Biochemist: An arginine sits among the hydrophobic side chains on the sheet of our target, a DUF4367 domain-containing protein. The binder facing it is an 88-residue minibinder.

The target sequence: MKKLITITAIMYFILAGCSPQKMHTYDTSNVGEAVDSLSFDPQVPTEIPFEPSDIQVDTPEIGQGKMLAIQYTSEGNESFLFRAINENENALDFTTEDIEISESQQGRYGKNGDLKTLRWENDEVNYEVFANDDMSKNQLLEIARNTEPLE

The starting binder: NISNMEVEIKKGKFKIVVIARGKFVMLFYKNFGGDAYVYFGVVAADDQREGILEALKELLKRLKEEESSEEIEEAIEFVEELIEELEQ

Modelled complex:
């Protein structure tokens, strides 16, 4: 009786682990090199909601060391663009609703056609995630929840 | 077909930088002559040319919503010319 209950509890733990959005670590060395070149110290995604097949890291010259952009792509159709900006910027803002990212982090969410966007601010850095139809609102929230300093 | 591209387009004191990464097109706009504007459009499109056109049309819409000035009118003309060239 007690051993069967223990096996059941372990099985429920495994199933509960499969219910949340699965997150994947990846090689952050190129992201780390880009961050080191910036004039500020942004947080970055350290886990993402798919296995990446390609990661493109940009520090655009027009950003003058105050802008980081990272595109993550799966072998499927999942793709998102992460941005960190340490500057006031006149950007198109499609966000329409306040949203709780975590107990300590508020953000804004919106859509423009098929483009989903999530924006938040932390320690004077503006963060954005852009994704198309192949990604869900919850996946964007999980990206933001797993955005943290590189160690 | 899918390419990583960065293109800089200059006219007088204005600069547009287009950065394409797979399905995403980022567009930046800057005026060299003072307090520079940094605008961006981020669009998702299967065809990068159509993505660039959509981003330019969003920039144009935003410029037309700004308070009129000689600089804004020059920027509008510049962006309209780029759109026209790409639609040919």
């Amino acid at each position: 009786m007690k051993k069967l209950i223990t096996i059941t509890a372990i099985m429920y733990f495994i199933l509960a682990g499969c219910s949340p959005q699965k997150m994947h670590t990846y090689d952050t060395s190129n992201v780390g090199e880009a961050v080191d070149s910036l004039s500020f110290d942004p947080q970055v995604p350290t886990e993402i909601p798919f296995e990446p097949s390609d990661i493109q890291v940009d520090t655009p010259e027009i950003g003058q060391g105050k802008m980081l952009a990272i595109q993550y792509t799966s072998e499927g159709n999942e793709s998102f663009l992460f941005r960190a900006i340490n500057e006031n910027e006149n950007a198109l803002d499609f966000t329409t609703e306040d949203i709780e990212i975590s107990e300590s982090q508020q953000g804004r969410y919106g859509k423009n056609g098929d483009l989903k966007t999530l924006r938040w601010e932390n320690d004077e850095v503006n963060y954005e995630v852009f994704a198309n139809d192949d990604m869900s609102k919850n996946q964007l929230l999980e990206i933001a929840r797993n955005t943290e300093p590189l160690e | 077909n899918i390419s990583n591209m960065e293109v800089e387009i200059k006219k007088g004191k204005f600069k547009i930088v287009v950065i394409a990464r797979g399905k995403f097109v980022m567009l930046f706009y800057k005026n060299f002559g003072g307090d520079a504007y940094v605008y961006f459009g981020v669009v998702a499109a299967d065809d990068q040319r159509e993505g660039i056109l959509e981003a330019l049309k969003e920039l144009l819409k935003r410029l037309k919503e700004e308070e009129s000035s000689e600089e804004i009118e020059e920027a509008i003309e510049f962006v309209e010319e780029l759109i026209e060239e790409l639609e040919q």

How do they meet?

Structural biologist: All the structures and binding effects we discuss are computed, not measured. That arginine is the target's Arg83, and binder Phe40 lies against it. Binder Phe24, Met26 and Val42 cover the patch around target Leu81, while Val17 and Phe28 meet target Ile62. Binder Arg21 forms a salt bridge with target Asp58. Each candidate is compared with the reference, the best design so far.

Biochemist: Gain, loss or no change from F40Y with R62E?

Structural biologist: A large predicted gain. On the binder's fourth strand, Phe40 contacts target Arg83 and Ala91. Tyr40 instead meets Ile85 and forms a backbone-to-backbone hydrogen bond with Asn90. Helix position 62 only grazes target Leu92 either way, and binder Asn4 gains a hydrogen bond to target Gln56. The strand may be better seated, but neither substitution can take sole credit. Both enter the reference.

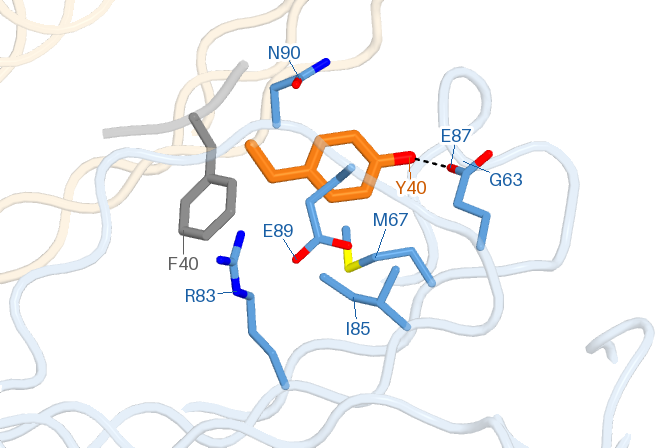
F40Y, with the old side chain gray, the new one orange, and target residues including Arg83, Ile85 and Asn90 blue. Only one of the repeated predictions is pictured each time, with dashes for its possible hydrogen bonds; the discussion ignores those that don't recur across predictions.

Biochemist: Would you classify K30Y with Y37R as affinity-enhancing, affinity-reducing or neutral?

Structural biologist: Strongly affinity-reducing, by prediction. In the reference, Lys30 on the binder's third strand hydrogen-bonds to target Gln64 and the Ile62 backbone, and pairs with Glu87. Binder Tyr37 rests on target Asn90. The candidate cannot be placed reliably, so its contacts are unknown. Losing the lysine's charge is a plausible cause, though Y37R may contribute.

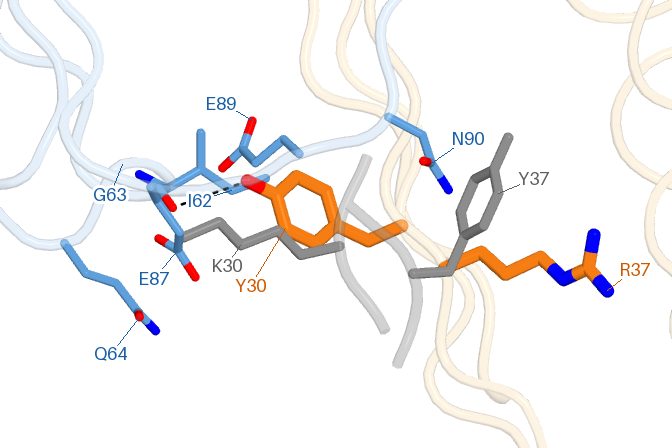
K30Y and Y37R, with target Ile62, Gln64, Glu87 and Asn90.

Biochemist: Could G34P with K61E boost binding?

Structural biologist: Yes, it is expected to, and both are kept. Binder loop position 34 has no lasting target contact before or after, while Glu61 on the helix newly brushes target Leu92. Elsewhere, binder Ile19 reaches target Asp58, the Tyr40 backbone bonds to target Arg83, and binder Glu58 bonds to target Asn112. Proline may stiffen the loop, but the two effects cannot be separated.

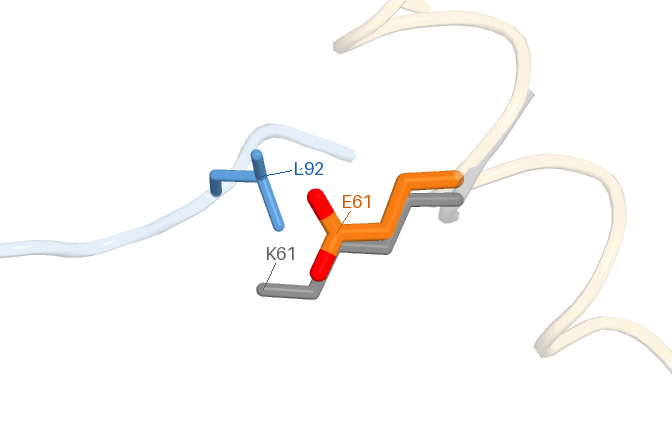
K61E, with target Leu92.

Biochemist: Is binding lower or higher after M26Q?

Structural biologist: Higher, as modelled. Met26, on the binder's third strand, touches target Asp58, Ala69 and Leu81. Gln26 keeps the Leu81 contact and hydrogen-bonds to Arg83. Glutamine is similarly slender, and its amide oxygen probably suits the arginine at the border of this hydrophobic patch. This becomes the reference.

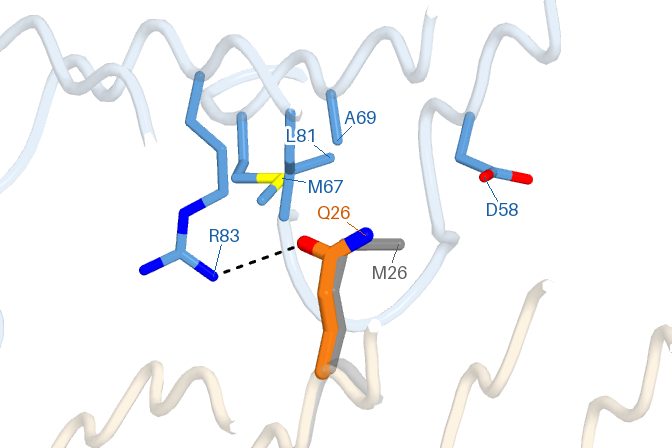
M26Q, with target Asp58, Ala69, Leu81 and Arg83.

Biochemist: Is it true that Y29R with E58N would leave binding unaffected?

Structural biologist: No, predicted binding drops sharply. Binder position 29, on the third strand, loses its faint touch on target Ile62, and Asn58 gives up the glutamate's contacts with target Leu92 and Asn112. The whole binder shifts, bringing its Glu6 near the target's Glu61, where the like charges may repel. Either substitution could be responsible, and neither is kept.

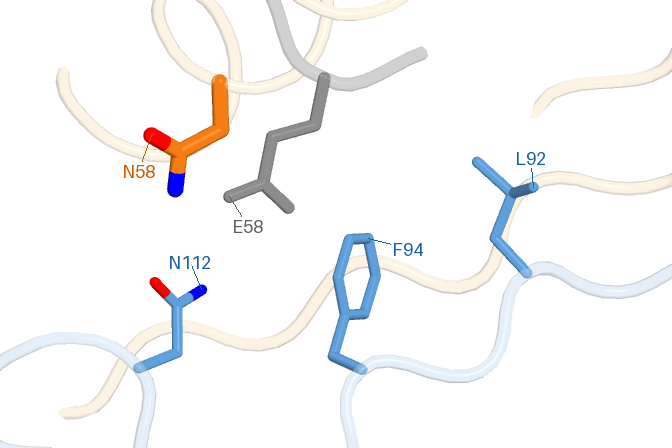
E58N, with target Leu92, Phe94 and Asn112.

Biochemist: Does V38L with E58K bring a gain, a loss or no change?

Structural biologist: A computed loss. On the binder's fourth strand, Leu38 retains valine's contact with target Glu89 and adds Met67. It preserves the backbone pairing with Asn90 but loses a further hydrogen bond to that residue. Binder Lys58 stays against target Leu92 without bonding to Asn112. The reference stands.

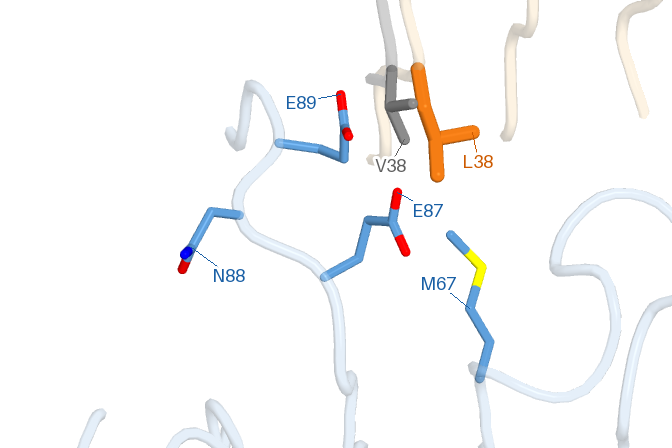
V38L, with target Met67, Glu87 and Glu89.

Biochemist: How would you class N4D: enhancing, reducing or neutral?

Structural biologist: Neutral for predicted affinity. In the current reference, Asn4 on the binder's first strand has no stable partner, and Asp4 only skims target Gln56. The position seems too peripheral for the added charge to matter, so Asn4 stays.

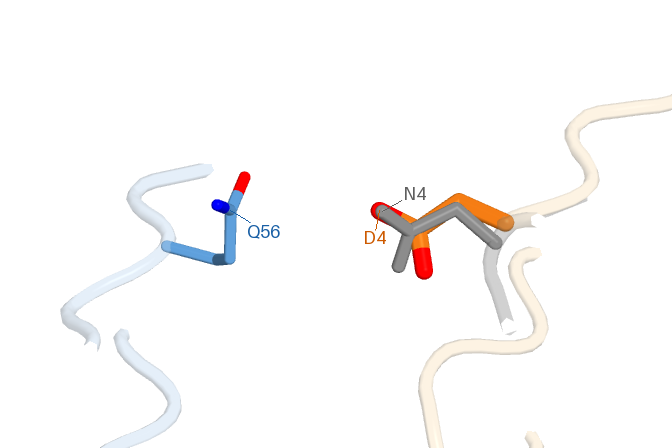
N4D, with target Gln56.

Biochemist: Might Q26F strengthen binding?

Structural biologist: No, it is predicted to weaken it greatly. Phenylalanine cannot supply the hydrogen bond from binder Gln26 to target Arg83, and its rigid ring may crowd the space beside Leu81. That is inference, because no dependable bound arrangement emerges. Gln26 remains.

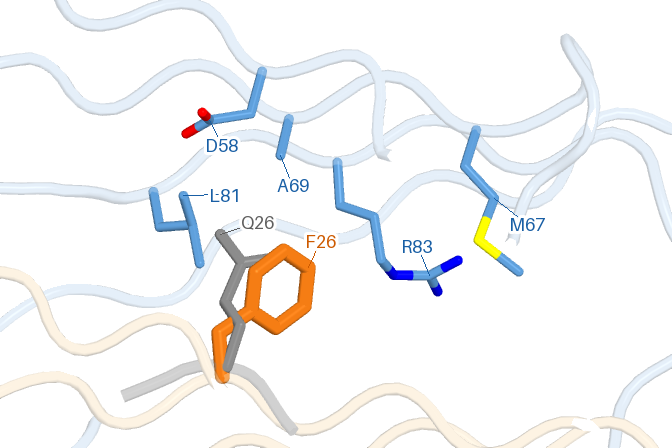
Q26F, with target Ala69, Leu81 and Arg83.

Biochemist: Is binding lower or higher with K15S and Q26Y?

Structural biologist: Much lower in the prediction. Binder Tyr26 lies against target Ala69 and Leu81 and hydrogen-bonds to Asp58, but the bond to Arg83 is gone. On the second strand, Ser15 hardly reaches target Ile62, which the longer lysine leans on. The shortening may contribute, though the result agrees with Q26F in suggesting that rings suit position 26 poorly. Both are dropped.

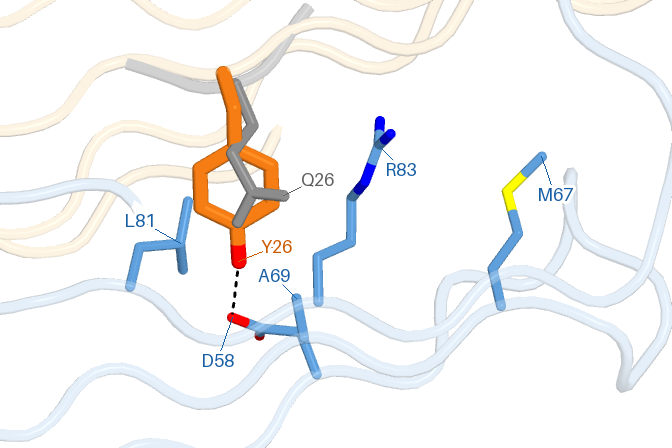
Q26Y, with target Asp58, Ala69, Leu81 and Arg83.

Biochemist: Would E58K alone leave binding unaffected?

Structural biologist: Yes, modelled binding is essentially unaffected, and the reference stays. Binder Lys58 gives up the packing with target Leu92 and the bond to Asn112, while binder Glu62 picks up target Ala91 and the Leu92 backbone, perhaps compensating. That points to V38L, alone or in combination, as the source of the earlier loss.

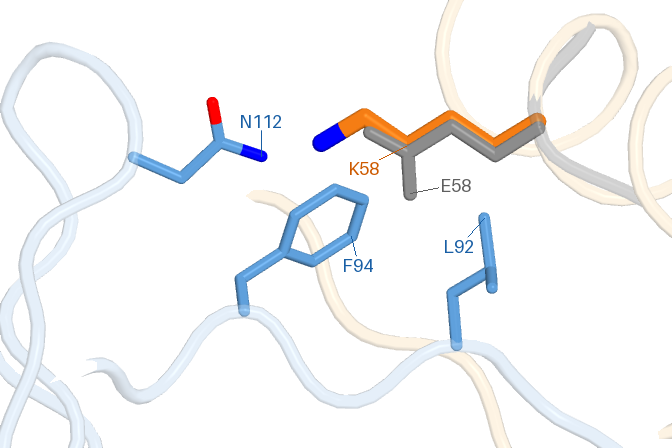
E58K, with target Leu92, Phe94 and Asn112.

Biochemist: Gain, loss or no change from Y29F?

Structural biologist: A predicted gain, so Phe29 joins the reference. With or without the hydroxyl, this binder ring makes only glancing contact with target Ile62. The contacts do not explain the improvement.

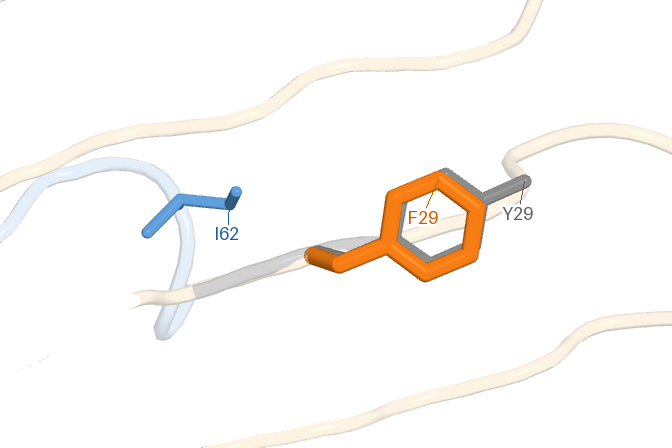
Y29F, with target Ile62.

Biochemist: Is F24M affinity-enhancing, affinity-reducing or neutral?

Structural biologist: Neutral, as computed. Phe24 on the binder's third strand covers a broad patch of the target. Methionine keeps Gln71, Leu115, Phe130 and Ala131 but lets go of Ser79, Phe80 and Leu81. Binder Lys23 also loses its salt bridge to target Asp134. A flexible hydrophobic side chain apparently fills enough of the site, but Phe24 is retained.

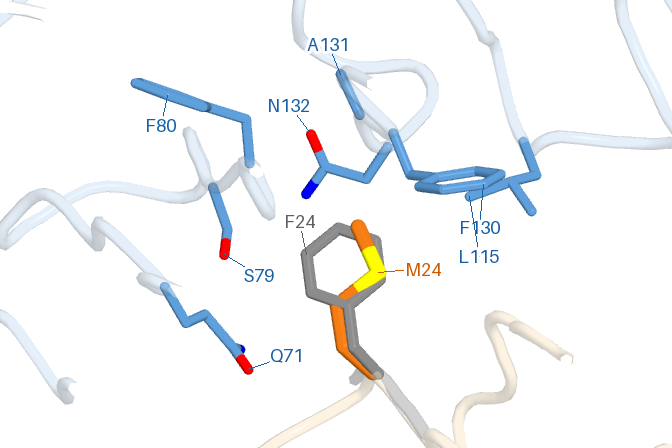
F24M, with target Gln71, Leu115, Phe130 and Ala131.

Biochemist: Could I2N with Y40D improve binding?

Structural biologist: No, it is expected to reduce it. Binder Ile2, in a loop, rests on target Asp54 and Thr73, whereas Asn2 holds on to neither. Binder Tyr40 by now lies against target Met67, Ile85, Glu87 and Glu89. Asp40 trades that for a salt bridge with Arg83, but also sits near target Glu128. Lost packing at both positions and charge repulsion may outweigh the new bridge. Neither is kept.

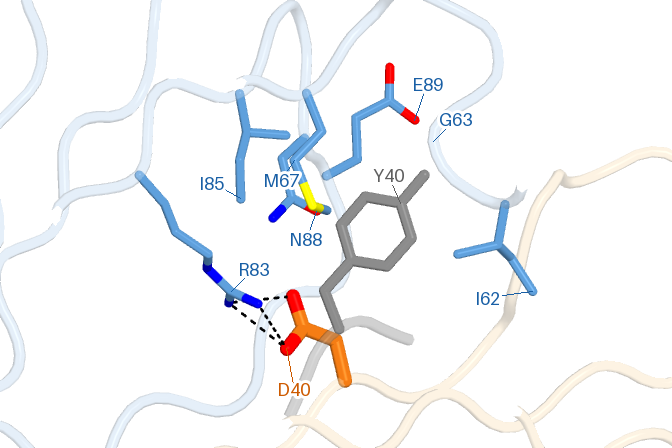
Y40D, with target Met67, Arg83, Ile85 and Glu89.

Biochemist: Does binding end up lower or higher after V38I with Y40A?

Structural biologist: Neither; it is predicted to be about the same. Binder Ala40 loses most of the ring's packing, but its backbone bonds to target Arg83 and Asn90. Binder Ile38 keeps valine's bonds to Asn90 and reaches Met67 and Glu87, possibly replacing some of what the tyrosine supplies. Binder Lys30 loses its bonds to target Ile62 and Glu87. The ring is dispensable in this pairing, though the reference is unchanged.

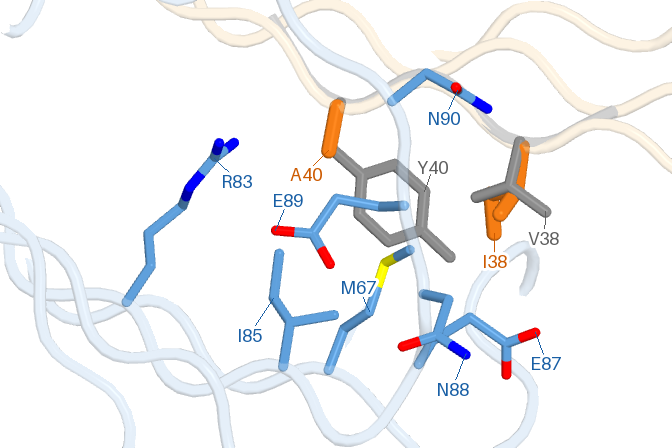
Y40A and V38I, with target Met67, Arg83, Glu87 and Asn90.

Biochemist: Is it true that G41H would make no difference?

Structural biologist: No, computed binding drops. Gly41, on the binder's fourth strand, just brushes target Arg83. Histidine gains contact with target Leu92 and Phe94, but backbone hydrogen bonds from binder Val38 to target Asn90 and from binder Tyr40 to target Arg83 disappear. The added bulk probably unseats the strand, and glycine stays.

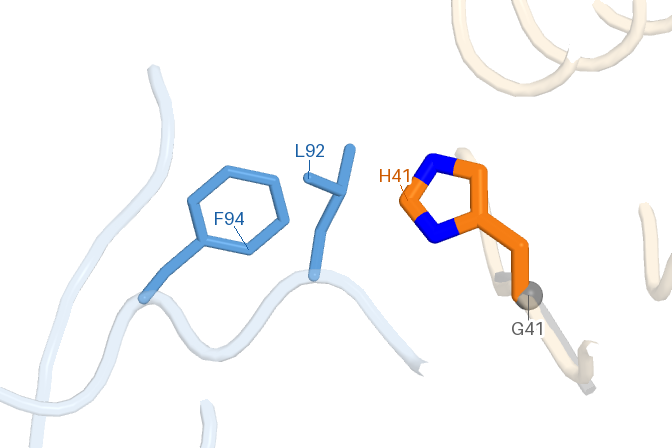
G41H, with target Leu92 and Phe94.

Biochemist: And E58T: gain, loss or no change?

Structural biologist: No real change is predicted, so it is not adopted. Binder Thr58 loses the contacts with target Leu92 and Asn112, and binder Tyr39 comes off target Asn90. As with lysine, the glutamate's contacts look expendable. That casts suspicion on Y29R in the candidate carrying E58N, without proving it.

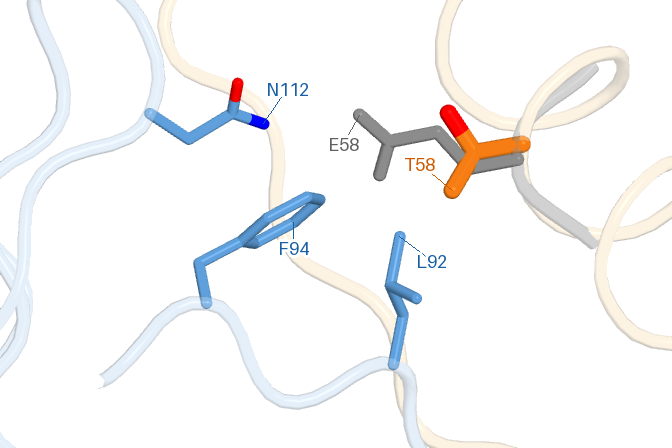
E58T, with target Leu92, Phe94 and Asn112.

Biochemist: Would you call F32Y enhancing, reducing or neutral?

Structural biologist: Neutral in modelled affinity. Phe32, in a binder loop, grazes target Ile62 and Gln64, and tyrosine grazes only Ile62. The hydroxyl finds no steady partner on the target, and Phe32 stays.

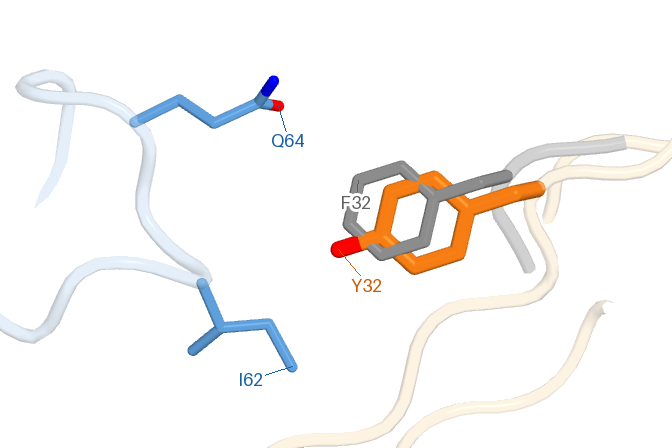
F32Y, with target Ile62 and Gln64.

Biochemist: Which design is best overall?

Structural biologist: The one carrying F40Y, R62E, G34P, K61E, M26Q and Y29F. It is predicted to bind far better than the start, with a confidently modelled interface.

Its sequence: NISNMEVEIKKGKFKIVVIARGKFVQLFFKNFGPDAYVYYGVVAADDQREGILEALKELLEELKEEESSEEIEEAIEFVEELIEELEQ

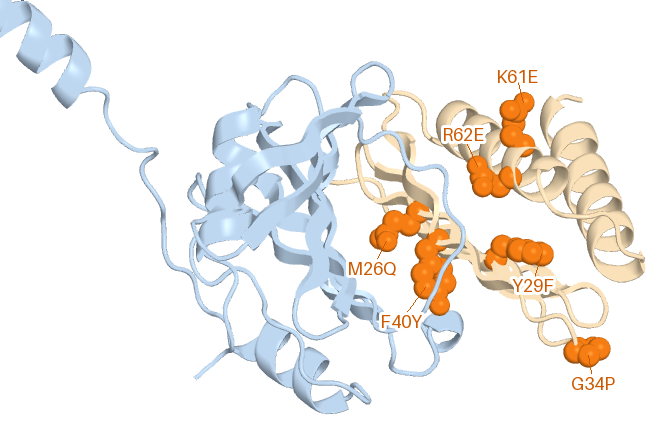
The final complex, with the target pale blue, the binder pale orange, and side chains that differ from the start as orange spheres.

Biochemist: So what does this target want from a binder?

Structural biologist: The predictions favor a largely hydrophobic sheet face with well-placed polar groups. Binder Val17, Ile19 and Phe28 cover the region of target Pro60 and Ile62, while binder Phe24, Val42 and Ala44 cover target Leu81, Leu115 and Phe130. Methionine also serves at position 24. The clearest preference is glutamine at position 26, bonding to target Arg83. Phenylalanine beats tyrosine at position 29, for reasons unclear. Binder Arg21 and Lys30 pair with target Asp58 and Glu87, though neither is tested alone.

They also favor a fourth strand whose backbone can bond to target Arg83 and Asn90, with glycine at binder position 41 and either Val38 with Tyr40 or Ile38 with Ala40. Binder positions 4, 32 and 58 tolerate the single substitutions tried. The things to avoid are aromatic rings at position 26 and histidine at 41. K30Y, Y37R, Y29R, V38L, K15S, I2N and Y40D also warrant caution, though each appears only alongside another substitution.